# Designing a minibinder against a streptococcal enzyme

The target is a putative plasmid recombination enzyme from Streptococcus, possibly one domain of it.

Target sequence: MSYVVARRAKYKSGQLTAIYNHNERIFKNHSNKEIDVEKSHLNYELTNRDQAQNYHKQIKEHINENRLSTRGVRKDAILCNEWIITSDKTFFNSLDEKQTREFFETAKDYFAEKYGDANIAYARVHLDESTPHMHLGIVPMKNGK

Starting binder: MSKLKFKEVTEDGVLEVEDEDGKIKAFYYKKGDKIEIKVPATKEGFKEAAKILLEIADYLESR

The predicted pose of the binder on its target:
């Protein structure tokens, strides 16, 4: 029986460009040897973000536009909580492309309902590794006022 | 979904997550910050998994 698996990573400002370059496959020379560059065109984005925009710039602008506090953002603050959501290979092998997209969209939509749709910075699905997974980036904002 | 109960397993940083009836629904592994959700691979199961995931996230943020 297949289970849902999730992992969380927390990123500060200085990490966001590297995460953007990795998640969006900006460079083809990958340290992760499981990436099959021939399949990277199958990867897709579930948000309406401008996919050419670097995550760092996107998230910084979002925070600056939506801050409710007069205090400055600390330089060591966590600016993005990334969830990596997946399951096992057996589960995904039982799904077609539409069903796979629906799985990841369902997860993204639940996070968007909880944290605010505008605070979902990216929802990038990778199909170019051994098992499908989604990188779901959430800007940690209090009170979505 | 009702309240989940979080039970810390001794010293190794693993939380067992149970529903109000005591059925194990998930494990959280502090090493690697990993969540494993025990639901069947069905459409209904994935909706439940997403809710459990969010409740675990809330629990972790409250600590």
């Amino acid at each position: 029986m297949s289970y849902v698996v999730a992992r969380r990573a927390k990123y500060k400002s200085g990490q966001l460009t590297a995460i953007y370059n990795h998640n969006e496959r900006i460079f083809k020379n990958h340290s992760n040897k499981e990436i099959d560059v021939e399949k990277s065109h199958l990867n897709y984005e579930l948000t309406n973000r401008d996919q050419a925009q670097n995550y760092h710039k996107q998230i910084k602008e979002h925070i600056n536009e939506n801050r409710l506090s007069t205090r400055g953002v600390r330089k060591d603050a966590i600016l993005c909580n990334e969830w990596i959501i997946t399951s096992d290979k057996t589960f995904f092998n039982s799904l077609d492309e539409k069903q796979t997209r629906e799985f990841f969209e369902t997860a993204k939509d639940y996070f968007a309902e909880k944290y605010g749709d505008a605070n979902i910075a990216y929802a990038r699905v990778h199909l170019d590794e051994s098992t499908p997974h989604m990188h779901l980036g959430i800007v940690p904002m209090k009170n979505g006022k | 979904m009702s309240k989940l109960k979080f039970k810390e397993v001794t010293e190794d940083g693993v939380l067992e997550v149970e529903d109000e009836d005591g059925k194990i629904k998930a494990f959280y592994y502090k090493k690697g910050d990993k969540i494993e959700i025990k639901v069947p691979a069905t459409k209904e199961g994935f909706k439940e998994a997403a809710k459990i995931l969010l409740e675990i996230a809330d629990y972790l943020e409250s600590r």

All structures and binding outcomes here come from computation, not experiment.

## The binder helix and the loop before it

The first candidate mutates binder Val39 to Met, Phe46 to Ala and Lys51 to Glu. Predicted binding is essentially unchanged from the starting design, which remains the reference, the best design so far. Met39 settles against target Val4, Ala46 still touches target Phe103, and Glu51 adds a hydrogen bond to target Tyr110. Small gains may offset the missing ring.

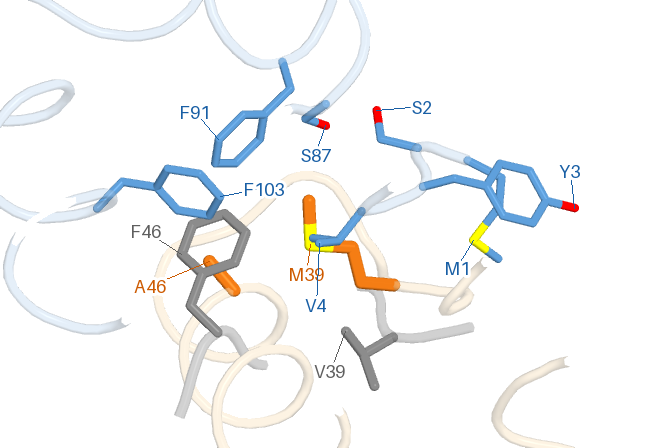
Phe46 to Ala and Val39 to Met near target Val4 and Phe103, with old side chains gray, new ones orange and target residues blue. Only one of the repeated predictions is pictured each time, with dashes for its possible hydrogen bonds; the text goes by what most predictions agree on, which may be fewer bonds.

Ala41 to Gly with Ala50 to Phe gives a far better predicted binder, and both mutations enter the reference. Ala50 touched only Tyr110 of the target; Phe50 also reaches Val4, Ile85, Phe103, Thr106 and Ala107, apparently filling a hydrophobic pocket between strands and helix. Gly41 trades contact with target Phe91 for a backbone hydrogen bond to target Ser2, and the binder shifts. The ring is the likelier cause, though neither mutation is tested alone.

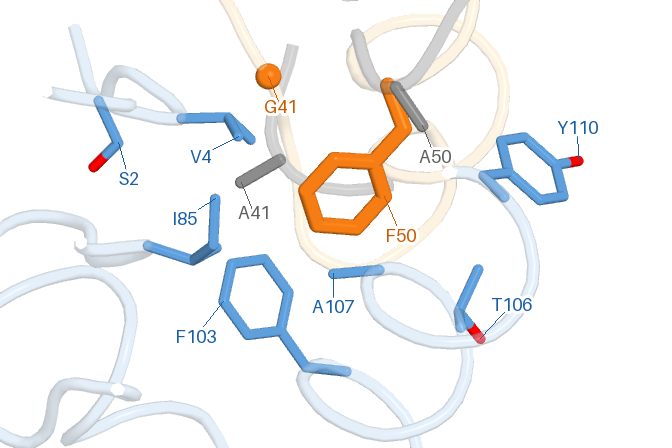
Ala50 to Phe and Ala41 to Gly with target Ser2, Val4, Phe103 and Tyr110.

Phe46 to Asn with Ala57 to Val is predicted to be deleterious. Phe46 lay against target Phe91, Phe103 and Thr106, whereas Asn46 keeps only Phe103. Val57 adds target Lys114 to its contact with Trp83, but a small amide is probably a poor cover for the aromatic patch.

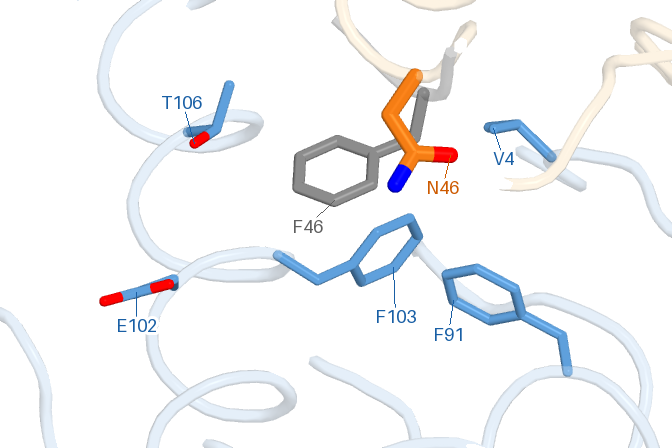
Phe46 to Asn beside target Phe91, Phe103 and Thr106.

Next come Phe27 to Lys, Lys31 to Tyr and Ala57 to Leu. Predicted binding is improved, and all three are carried forward. Leu57, late in the helix, extends from target Trp83 to Phe111, Lys114 and Tyr115, plausibly burying more nonpolar surface. Lys27 gives up target Tyr3, and Tyr31 has no lasting contact. The binder also shifts, restoring the salt bridge from its Asp33 to target Arg8.

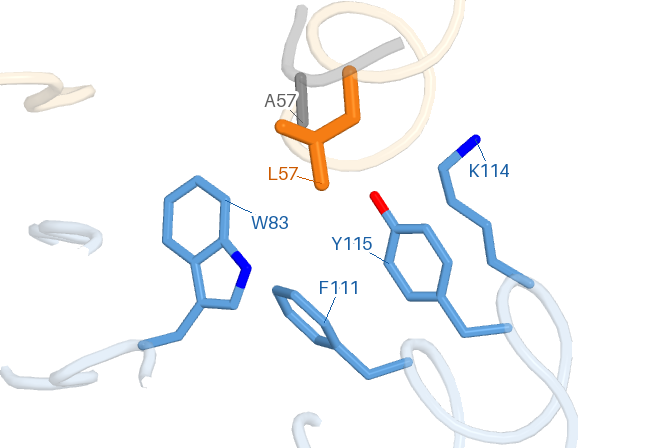
Ala57 to Leu among target Trp83, Phe111, Lys114 and Tyr115.

## The helix face toward target Tyr110

Combining Ala49 to Ser, Phe50 to Trp and Leu57 to Met reduces predicted binding. Trp50 keeps the pocket contacts and hydrogen-bonds to target Thr106. However, Ser49 puts a hydroxyl against nonpolar target Val4, and Met57 loses target Phe111 and Lys114; either could be costly.

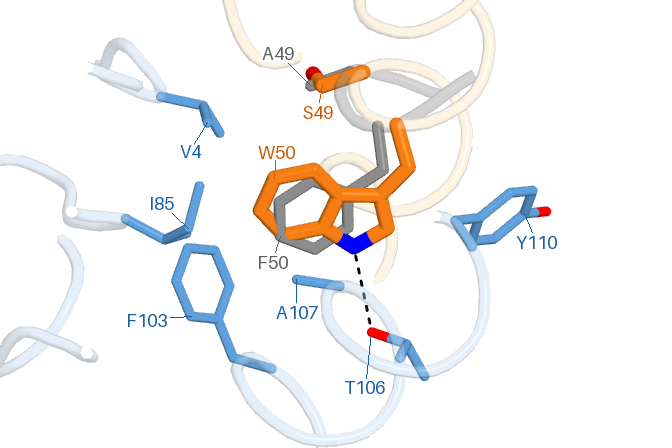
Phe50 to Trp and Ala49 to Ser near target Val4, Thr106 and Tyr110.

With Glu36 to Val and Leu54 to Met, the candidate is a much poorer predicted binder. Met54 adds target Phe111 to the contacts with Tyr110 and Lys114. Val36, on the binder's pairing strand, meets target Arg7, while binder Asp33 loses its salt bridge to target Arg8. Disturbed strand pairing may be responsible.

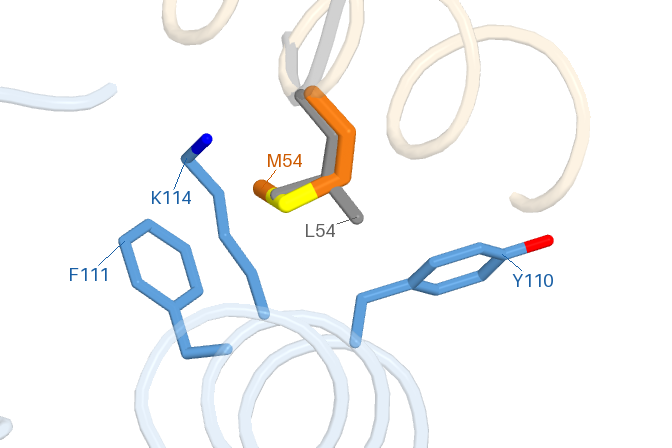
Leu54 to Met against target Tyr110, Phe111 and Lys114.

Lys47 to Leu, Phe50 to Trp and Leu54 to Met are together predicted to be neutral. Leu47 rests on target Thr106, Trp50 again hydrogen-bonds to it, and Met54 again reaches target Phe111. Trp50 and Met54 thus seem tolerable, which casts suspicion on their partners in the previous two candidates.

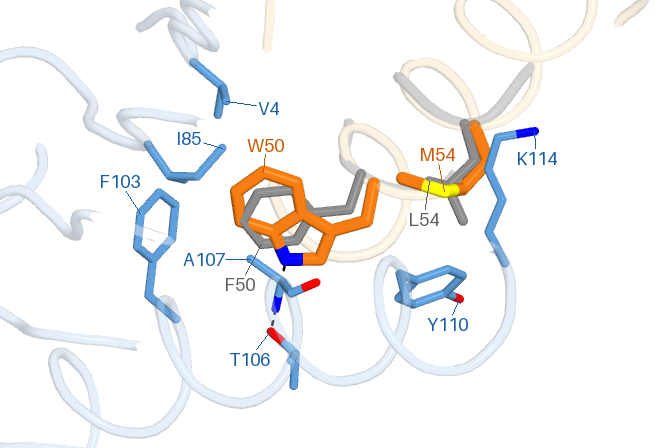
Phe50 to Trp and Leu54 to Met around target Thr106, Tyr110 and Lys114.

## The pairing strand and its neighbors

Predicted binding is reduced by Lys38 to Arg, Val39 to Ala and Leu57 to Ala. Arg38 lies on target Tyr3 as the lysine did. Ala39 keeps its backbone hydrogen bond to target Ser2 but loses the packing on Ser2, Tyr3 and Val4, and Ala57 retains only target Trp83. Both truncations probably leave surface uncovered.

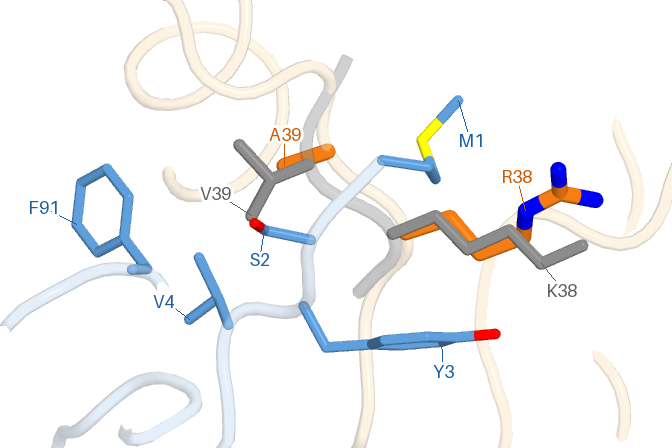
Val39 to Ala and Lys38 to Arg beside target Ser2, Tyr3 and Val4.

Lys34 to Met with Val39 to Met leaves predicted binding about level. Met34 keeps target Val5 and Arg7 while removing a positive charge near that arginine, and Met39 extends to target Phe91. Both look helpful, yet bring no evident gain.

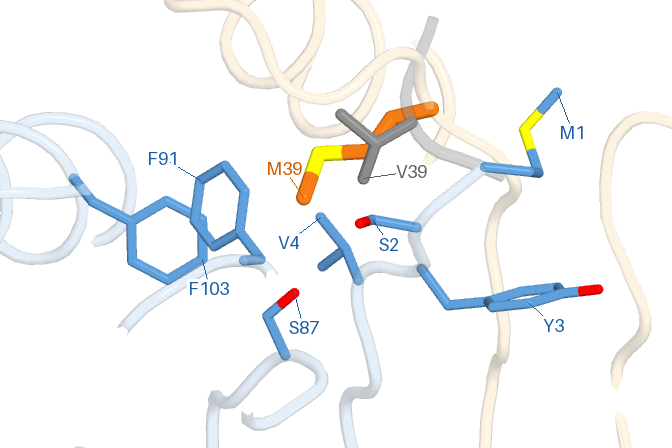
Val39 to Met near target Ser2, Val4 and Phe91.

The set Lys34 to Tyr, Phe50 to Lys and Lys51 to Arg is predicted to be strongly deleterious. Of the target's pocket residues, Lys50 touches only Tyr110, as expected of a charge that is costly to bury. Arg51 lets go of that tyrosine, and Tyr34 loses target Val5. The emptied pocket is probably the main penalty.

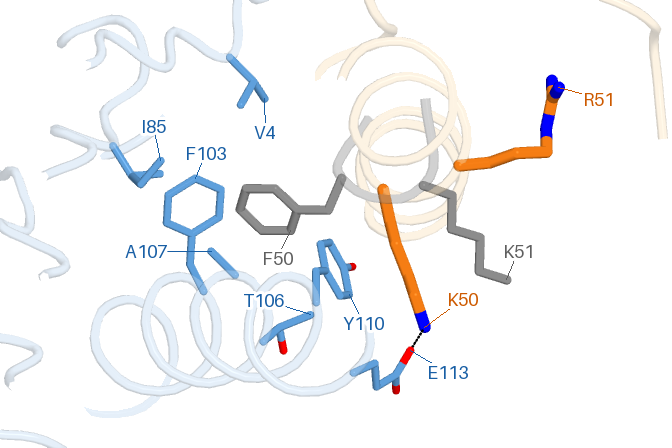
Phe50 to Lys and Lys51 to Arg near target Phe103 and Tyr110.

For Lys34 to Phe, Val39 to Leu and Leu54 to Ile, predicted binding is largely unchanged. Phe34 keeps only target Arg7, Leu39 gains target Phe91, and Ile54 gains target Phe111. These positions appear to accept several hydrophobic shapes.

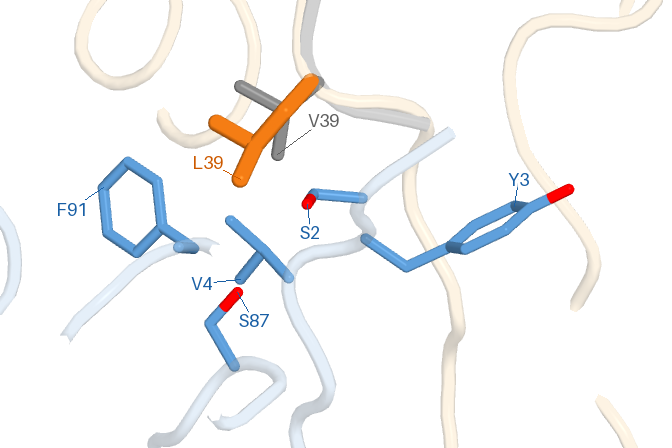
Val39 to Leu by target Tyr3, Val4 and Phe91.

## The aromatic patches under the helix

Gly32 to Ala, Lys34 to Met and Leu57 to Glu yield a far poorer predicted binder. Ala32 has no persistent contact, and Met34 was tolerated earlier, which points to position 57. Glu57 forms a salt bridge with target Arg8 and still touches Trp83, but abandons Phe111, Lys114 and Tyr115. The ion pair apparently cannot replace hydrophobic packing.

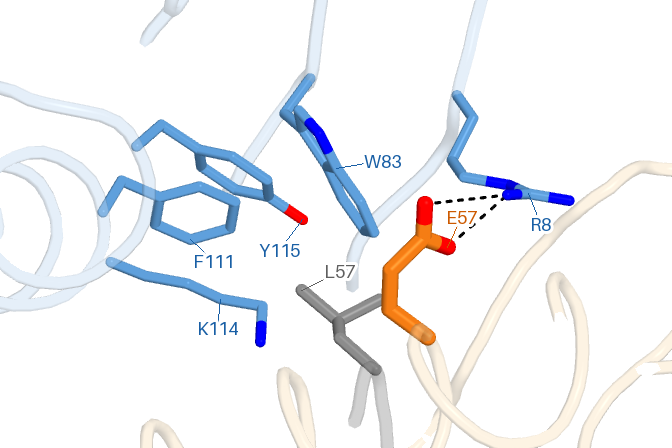
Leu57 to Glu with target Arg8, Trp83 and Phe111.

Another candidate carries Phe46 to Tyr, Lys47 to Arg and Asp58 to Pro. Predicted binding is sharply reduced. Tyr46 preserves the phenylalanine's contacts, and Arg47 leans on target Thr106. Target Lys114, however, loses its salt bridges to binder positions 58 and 61. Proline lacks both the charge and the backbone NH, so it may also distort the helix.

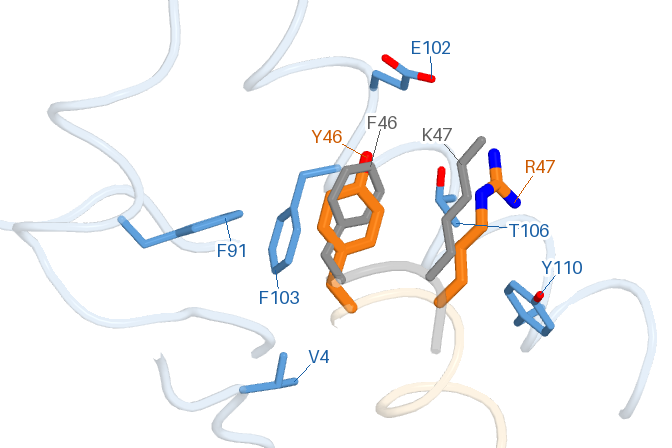
Phe46 to Tyr and Lys47 to Arg near target Phe91, Phe103 and Thr106.

Pairing Ile37 to Trp with Phe50 to Leu is predicted to be highly deleterious. Leu50 touches the target helix at Thr106, Ala107 and Tyr110 but no longer reaches Val4, Ile85 or Phe103, suggesting that hydrophobicity without size is insufficient. Trp37 keeps its backbone hydrogen bond and adds target Ala6, though its bulk may contribute to binder Val39 losing packing.

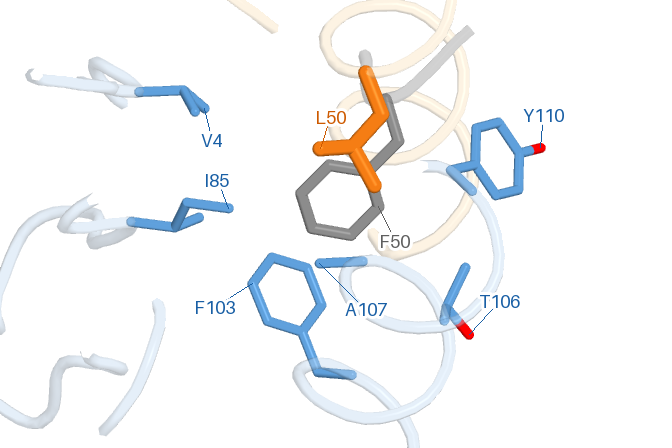
Phe50 to Leu among target Val4, Ile85, Phe103 and Tyr110.

After Lys51 to Asn, Leu57 to Phe and Asp58 to Gln, predicted binding is greatly reduced. Asn51 gains a hydrogen bond to target Tyr110. Phe57, although larger than leucine, loses target Phe111 and Tyr115, and uncharged Gln58 cannot form the salt bridge to target Lys114. Shape and charge may both matter here.

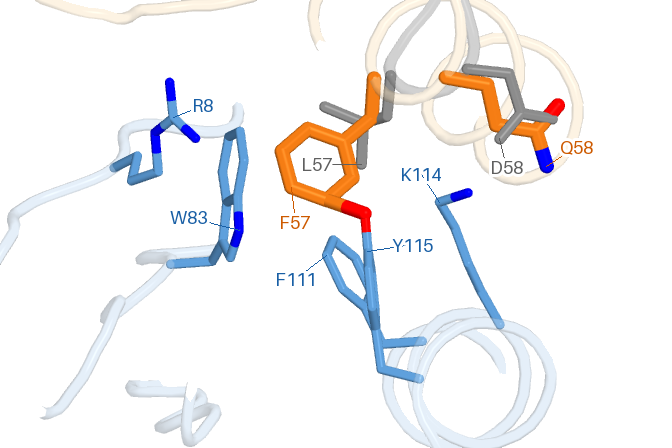
Leu57 to Phe and Asp58 to Gln beside target Trp83, Phe111 and Lys114.

Gly32 to Glu, Ile37 to Val and Leu54 to Met make a better predicted binder, which becomes the reference. Glu32 only grazes target Arg7 and Arg8, though its charge complements them. Val37 keeps the backbone hydrogen bond to target Val4 without packing on it. Met54 adds target Phe111, and binder Glu61 takes over target Tyr115 from Leu57. Met54 also appeared in candidates that did not improve, so it cannot take the credit alone.

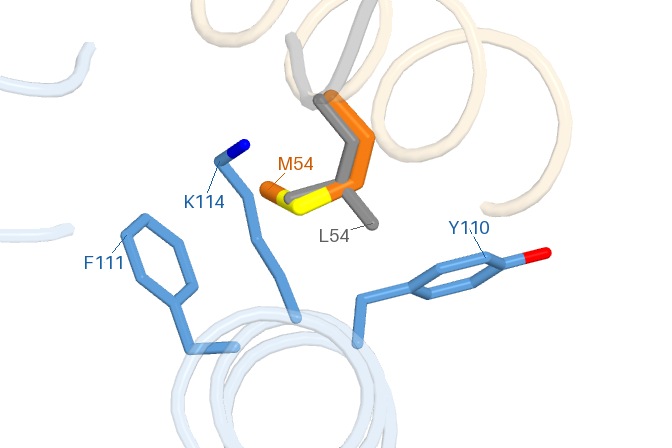
Leu54 to Met with target Tyr110, Phe111 and Lys114.

Phe46 to Met with Leu53 to Phe is predicted to be roughly neutral, so the reference stands. Met46 keeps target Phe91 and Phe103, exchanging Glu102 and Thr106 for Val4. Phe53 adds target Val4 and Val5 to Ala6 and Phe111, but binder Lys47 loses a salt bridge to target Glu102. Gains and losses may cancel.

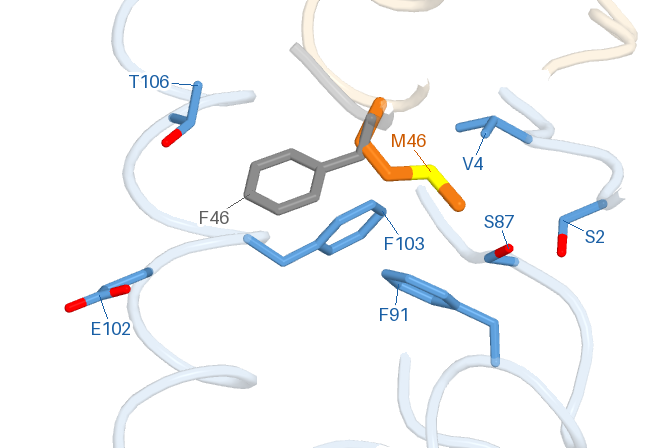
Phe46 to Met near target Val4, Phe91 and Phe103.

## What this target wants

The best design, a far better predicted binder than the start, carries Lys27, Tyr31, Glu32, Val37, Gly41, Phe50, Met54 and Leu57.

Final binder: MSKLKFKEVTEDGVLEVEDEDGKIKAKYYKYEDKIEVKVPGTKEGFKEAFKILMEILDYLESR

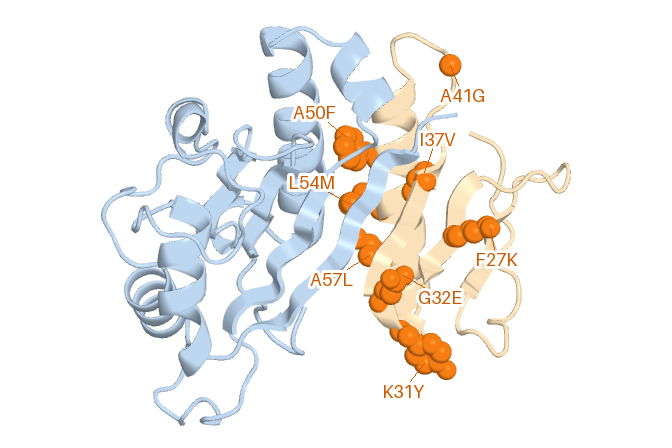
The whole final complex, with the target pale blue, the binder pale orange and the side chains that differ from the start as orange spheres.

The predictions favor a strand and loop whose backbone at binder positions 33, 35, 37 and 39 pairs with target Arg8, Ala6, Val4 and Ser2, with Asp33 also forming a salt bridge to Arg8. On the binder helix, they favor a large aromatic at 50 for the pocket between target Val4, Ile85, Phe103 and Tyr110, and leucine at 57 against target Trp83 and Phe111. Hydrophobic side chains suit binder positions 39, 46, 53 and 54, with some freedom of shape, while acidic residues at 58 and 61 complement target Lys114.

Because mutations came in groups, the warnings are inferences. The predictions disfavor a charged or smaller residue at binder position 50, replacing Leu57 or Asp58, polar residues at 46 or 49, and valine at 36. An extra hydrogen bond or salt bridge is not expected to repay lost hydrophobic packing.